# Antibody substitutions against a Mycoplasmatota 4'-phosphopantetheinyl transferase domain-containing protein

Target sequence (residues written without a prefix): MIGVDLAKISRFANLTDAFIQRFLHLEEYEIYQNITNEKQKQIFLAKIWAIKEAIFKSDNSYSHFDQVKLDITDKGVKHPNFWISISHEEDFLVAFVMKKE

Starting antibody Fv (heavy chain H: and light chain L:, each numbered sequentially): VH: QVQLVESGGGVVRPGRSLRLSCAASGFTFSSDDMNWVRQAPGKGLEWVAYINYDGSRKYYRDSVKGRFTISRDDSKNTLYLQMNSLRTEDTAVYYCARDYTERIKRLNRVVSYLVWGLGTTVTVSS VL: DIVMTQSPLSLSVTPGEPASISCRSSQSLYGSLADLFIDWYLQKPGHSPQLLIYLGSYRASGVPDRFSGSGSGTEYTLKISRVEAEDVGVYYCMQLGPTFYTFGQGTKLEIK

Every structure and outcome here came from computation, and none from a binding measurement.

## 1. L:P98Y

The starting Fv served as the first working design. Its L:P98, in CDR-L3, rested against F19 and shared a backbone hydrogen bond with T16. Tyrosine here was predicted to be severely damaging. The new ring reached R11, L15 and F19, but the T16 bond disappeared, as did the bonds from H:S112 to Q21 and the contact of H:V111 with R22. Accommodating so large a side chain probably disturbed the heavy chain's fit.

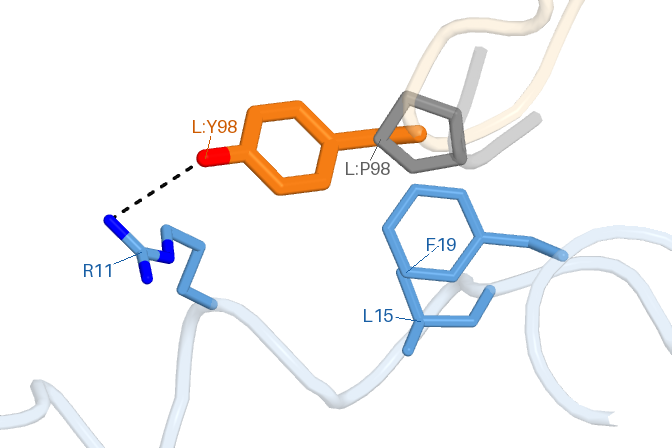
L:P98Y beside R11, L15 and F19, with the old side chain gray, the new one orange and target residues blue. Here and below, any dashes link polar atoms that lie close in one sampled model; the discussion ignores those that don't recur across predictions.

## 2. L:L33M/L:L96Q/L:G97L/L:P98Q

L:L33 in CDR-L1 lay against W49 and F65. In CDR-L3, L:L96 covered A18 and F19, L:G97 grazed T16 and F19, and L:P98 engaged that same pair. Predicted affinity decreased steeply, and no reliable complex emerged. Placing polar glutamines over F19 may have been costly, though the four effects could not be separated.

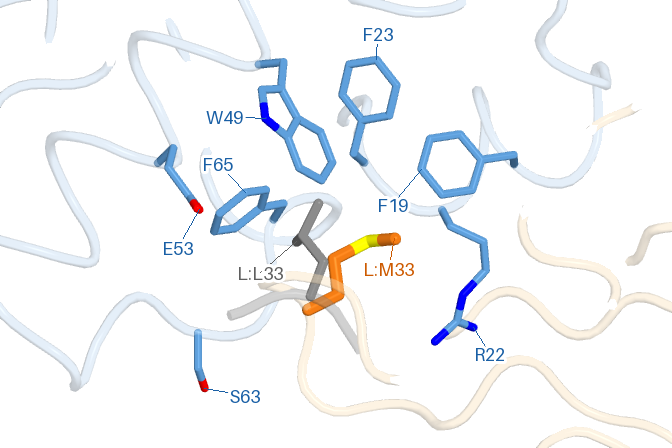
L:L33M near F23, W49, E53 and F65.

## 3. H:V110I/L:P98V

H:V110 in CDR-H3 touched Q21 and L26, while L:P98 held T16 and F19. This pair of substitutions was expected to help, and the mutant became the working design. H:I110 kept both contacts and added Y29, and L:V98 met L15 and F19 without the T16 bond. Elsewhere, H:R109 stopped packing against D66, and H:D33 approached the similarly charged D17. Extra nonpolar contact plausibly outweighed these costs.

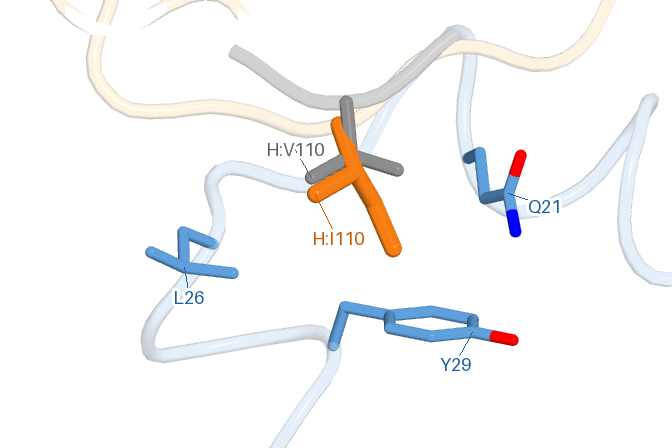
H:V110I with Q21, L26 and Y29.

## 4. H:Y53P/H:N108P/H:I110M/L:L36T

H:Y53 in CDR-H2 had no consistent partner. In CDR-H3, H:N108 bonded backbone to backbone with L26, and H:I110 touched Q21, L26 and Y29. L:L36 in CDR-L1 leaned on R22 and F65, its backbone bonding to R22. The combination was expected to hurt badly, and its position on the target was uncertain. Proline restricts the backbone and lacks an amide hydrogen, so either heavy-chain loop might have been distorted.

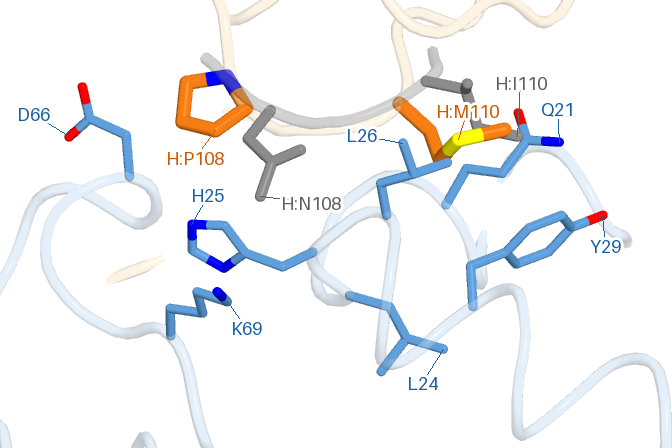
H:I110M and H:N108P near Q21, L26 and Y29, overlaid on the working design's pose.

## 5. H:T101P/H:R109L/L:Y30F/L:F100H

In CDR-H3, H:T101 skimmed Q21, while H:R109 bonded to the R22 backbone and touched F65. L:Y30 in CDR-L1 lay against F19 and W49, and L:F100 in CDR-L3 against T16. A large decrease in predicted affinity followed, with no dependable pose. Leucine cannot reproduce arginine's side-chain hydrogen bond, which was one possible cause among several.

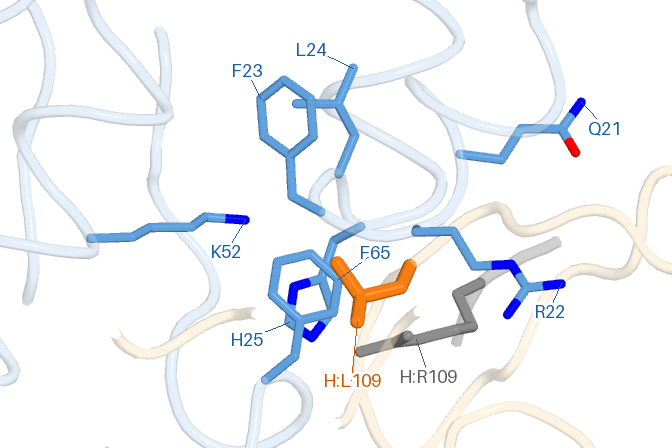
H:R109L near R22, H25 and F65, overlaid on the working design's pose.

## 6. L:G97Q

L:G97 made only glancing contact with F19. Glutamine was predicted to be damaging. It too merely brushed F19, so the contacts did not explain the result. Glycine can adopt backbone angles that other residues resist, and CDR-L3 may have needed that freedom.

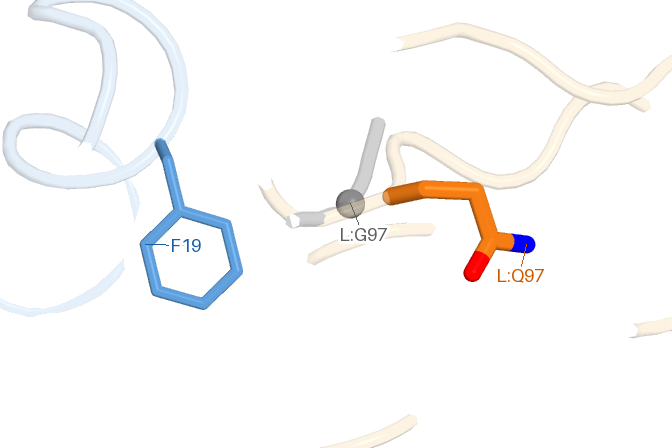
L:G97Q next to F19.

## 7. L:L36I/L:F37K

L:L36 engaged R22 and F65, and its CDR-L1 neighbor L:F37 sat among F19, R22 and W49. With both replaced, predicted affinity decreased. L:I36 touched W49 and F65 but lacked the R22 bond, and L:K37 found no stable partner. Nearby, L:Y30, L:S32 and L:L33 lost packing against aromatic residues, despite gains elsewhere such as a salt bridge from H:R57 to D17. Lysine probably suited a largely aromatic patch beside positive R22 poorly.

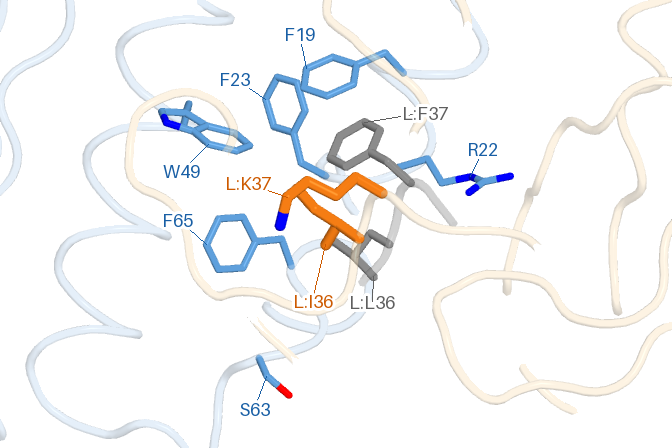
L:L36I/L:F37K among F19, R22, W49 and F65.

## 8. H:R109M/H:I110V/L:L96S/L:V98P

H:R109 contacted R22 and F65, and H:I110 contacted Q21, L26 and Y29. L:L96 and L:V98 shared F19, also touching A18 and L15 respectively. The mutant was predicted to be highly damaging and could not be placed reliably. Two substitutions simply restored starting residues, so suspicion fell mainly on losing the hydrogen-bonding group of H:R109 or the nonpolar bulk of L:L96.

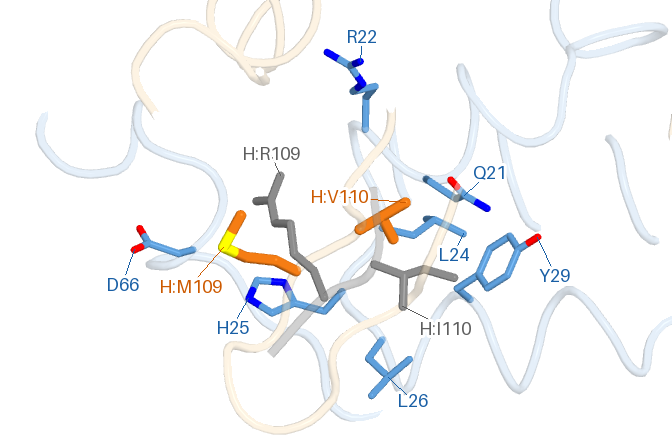
H:I110V and H:R109M near R22, L26 and Y29, overlaid on the working design's pose.

## 9. H:R103M/H:L107N/L:L36N/L:F100N

The CDR-H3 residues H:R103 and H:L107 lightly touched L26 and D66 respectively. L:L36 held R22 and F65, and L:F100 met T16. Predicted affinity decreased sharply, leaving no trustworthy structure to inspect. Exchanging three hydrophobic side chains for small, polar asparagines may have removed packing at the interface or within the antibody.

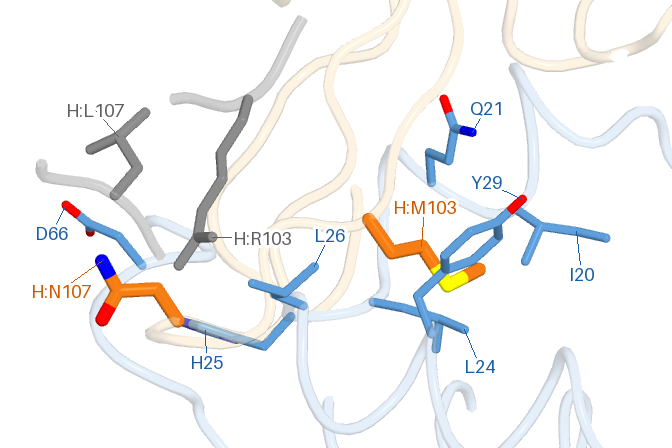
H:R103M and H:L107N near L26 and D66, overlaid on the working design's pose.

## 10. H:R57A/H:N108G

H:R57 in CDR-H2 touched N14 and bonded to the L15 backbone, while H:N108 paired its backbone with that of L26. The substitutions were predicted to be tolerated, with no clear gain, and were not kept. H:A57 lost steady contact and L:L36 left F65, but H:G108 retained the L26 bond, which required no side chain. The arginine's contacts were apparently dispensable in this setting.

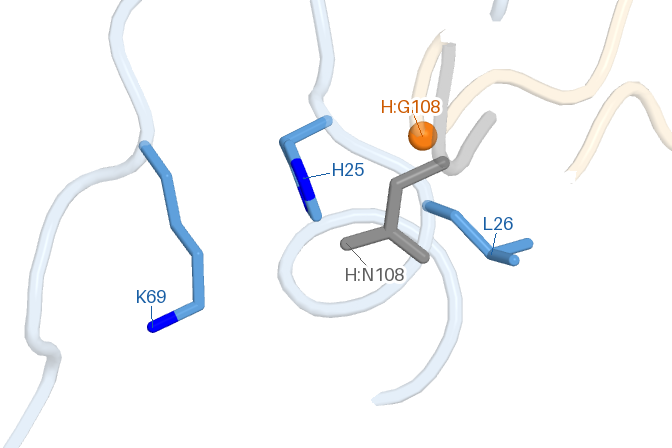
H:N108G beside H25, L26 and K69.

## 11. L:Y30V/L:G97W

L:Y30 rested on F19 and W49, and L:G97 just reached F19. Shrinking one while enlarging the other was expected to hurt greatly. No credible binding arrangement was found. Valine may have been too short to replace the ring, and tryptophan may have strained a position where glutamine had already fared poorly.

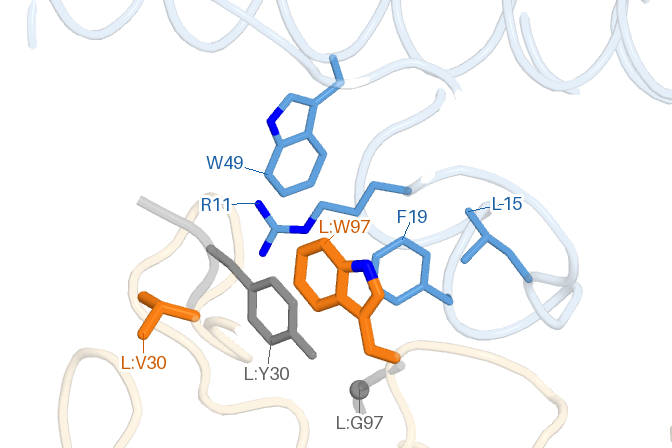
L:Y30V/L:G97W with R11, L15, F19 and W49.

## 12. H:S112E

H:S112 in CDR-H3 nestled against A18, bonding to Q21 through its hydroxyl and to Q21 and R22 through its backbone. This substitution alone was predicted to be severely damaging, and the pose became uncertain. Although nearby R22 offered an opposite charge, glutamate was probably too long for the snug hydrogen-bond network.

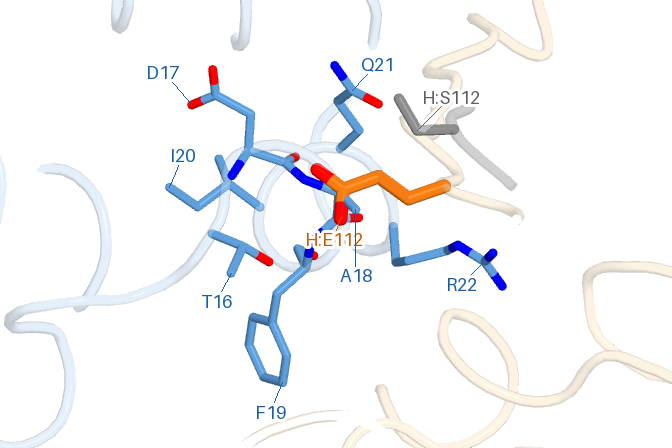
H:S112E near A18, Q21 and R22, overlaid on the working design's pose.

## 13. H:D33R/L:Y30W/L:G31H/L:L33Q

H:D33 in CDR-H1 sat near negative D17. In CDR-L1, L:Y30 touched F19 and W49, L:G31 grazed E53, and L:L33 lay against W49 and E53. Predicted affinity decreased, and the antibody adopted a different pose. H:R33 bridged to D66 and bonded to the Q21 backbone, but approached positive R22. L:H31 met F19, whereas L:W30 had no lasting contact and L:Q33 scarcely reached W49. Poorer coverage of W49 may have outweighed the new bonds.

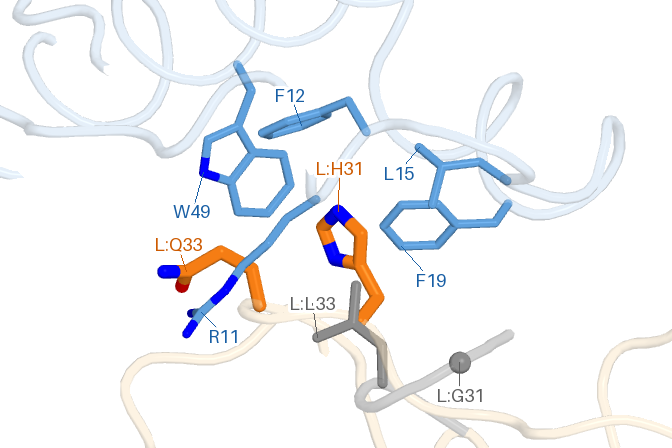
L:L33Q and L:G31H near F19 and W49, with the working design overlaid on the mutant's pose.

## 14. L:D35S

L:D35 in CDR-L1 had no persistent target contact. Serine was predicted to be advantageous and entered the working design. It had no persistent contact either, so direct interactions offered no explanation. Removing a negative charge might have eased longer-range repulsion or altered the loop's preferred shape.

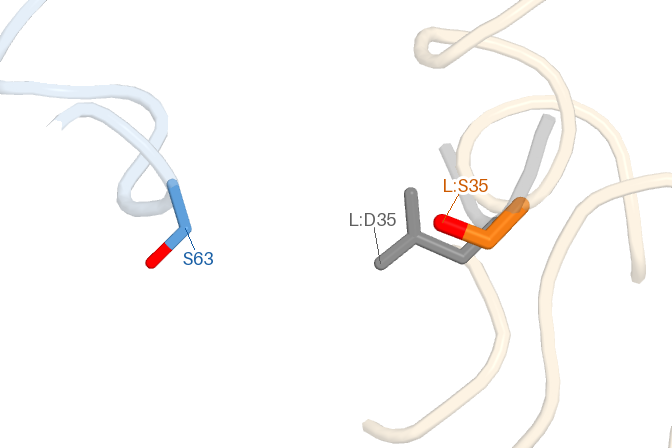
L:D35S with the target's S63.

## 15. H:R57L/H:Y59K/L:F37Q/L:D39E

In CDR-H2, H:R57 engaged N14 and L15, and H:Y59 bonded to the N14 backbone. In CDR-L1, L:F37 touched F19, R22, F23 and W49, while L:D39 formed a salt bridge with R22. This set was expected to hurt substantially. The pose shifted, rearranging CDR-H3 contacts. H:L57 and H:K59 still reached N14 and L:E39 kept the bridge, but L:Q37 touched only R22. Lost aromatic packing was a likely contributor, as in mutant 7.

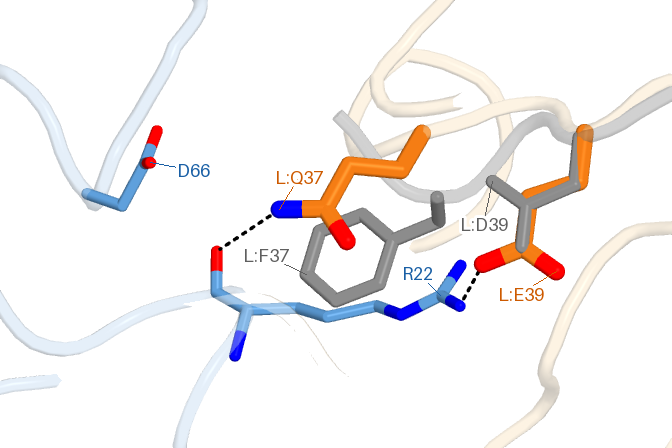
L:F37Q and L:D39E with R22 and D66, with the working design overlaid on the mutant's pose.

## 16. H:N108G/L:Y30F

H:N108 now bonded to E27 as well as the L26 backbone, and L:Y30 still covered F19 and W49. Predicted affinity was essentially unchanged, so the working design stood. H:G108 preserved the L26 bond and L:F30 both aromatic contacts, suggesting that the tyrosine's ring mattered more than its hydroxyl. The E27 bond and some packing by H:R109 and L:L36 vanished without evident net cost.

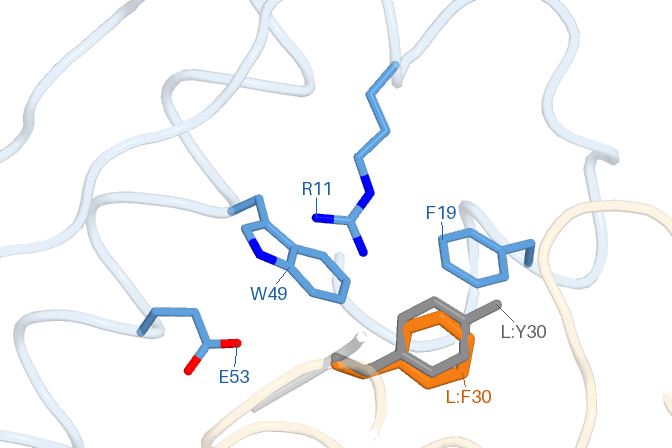
L:Y30F among R11, F19, W49 and E53.

## 17. H:T101P/H:V111I/L:S32G/L:V98P

In CDR-H3, H:T101 brushed Q21 and H:V111 leaned on R22. L:S32 in CDR-L1 touched F56 and bonded to E53 through both side chain and backbone, while L:V98 no longer had a steady partner. Predicted affinity increased, and all four substitutions were kept.

L:P98 recovered its hydrogen bonding to T16 and its contact with F19. H:I111 stayed on R22, L:G32 kept only the backbone bond to E53, and H:P101 had no regular contact. L:Y58 in CDR-L2 gained a bond to D66, while H:I110 left Q21. The restored T16 bonding plausibly contributed, although no substitution was isolated.

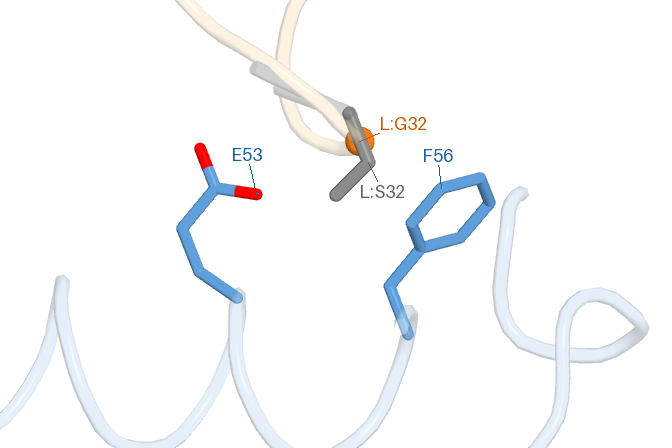
L:S32G beside E53 and F56.

## What the predictions favored

Mutant 17 was the best design, with predicted affinity far above that of the starting Fv. It carried H:T101P/H:V110I/H:V111I/L:S32G/L:D35S, with the original L:P98 restored.

Final sequence: VH: QVQLVESGGGVVRPGRSLRLSCAASGFTFSSDDMNWVRQAPGKGLEWVAYINYDGSRKYYRDSVKGRFTISRDDSKNTLYLQMNSLRTEDTAVYYCARDYPERIKRLNRIISYLVWGLGTTVTVSS VL: DIVMTQSPLSLSVTPGEPASISCRSSQSLYGGLASLFIDWYLQKPGHSPQLLIYLGSYRASGVPDRFSGSGSGTEYTLKISRVEAEDVGVYYCMQLGPTFYTFGQGTKLEIK

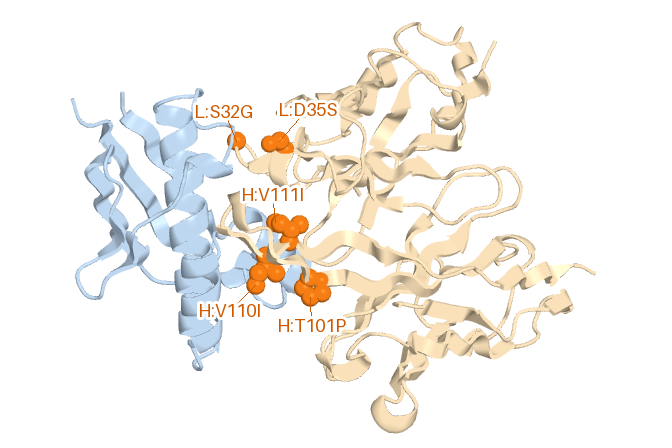
The final complex, with the target pale blue, the antibody pale orange and side chains that differed from the start as orange spheres.

The predictions favored hydrophobic cover over the target's F19, F23, W49 and F65, supplied by aromatic rings at L:30 and L:37 and leucines at L:33, L:36 and L:96. R22 was a hub, met by acidic L:D39, branched nonpolar H:I111, the H:R109 side chain and the backbones of H:S112 and L:L36. Isoleucine at H:110 suited L26 and Y29. Compact residues were preferred along T16 to Q21: serine at H:112, glycine at L:97 and proline at L:98, although valine there also appeared in an improved mutant. At L:35, serine was favored over aspartate even without direct contact.

The predictions disfavored larger residues at L:97, tyrosine at L:98 and glutamate at H:112. Polar replacements for the light chain's hydrophobic contact residues also consistently accompanied lower predicted affinity, though only combinations were tried. The side chains of H:R57 and H:N108 and the hydroxyl of L:Y30 appeared to leave room for change.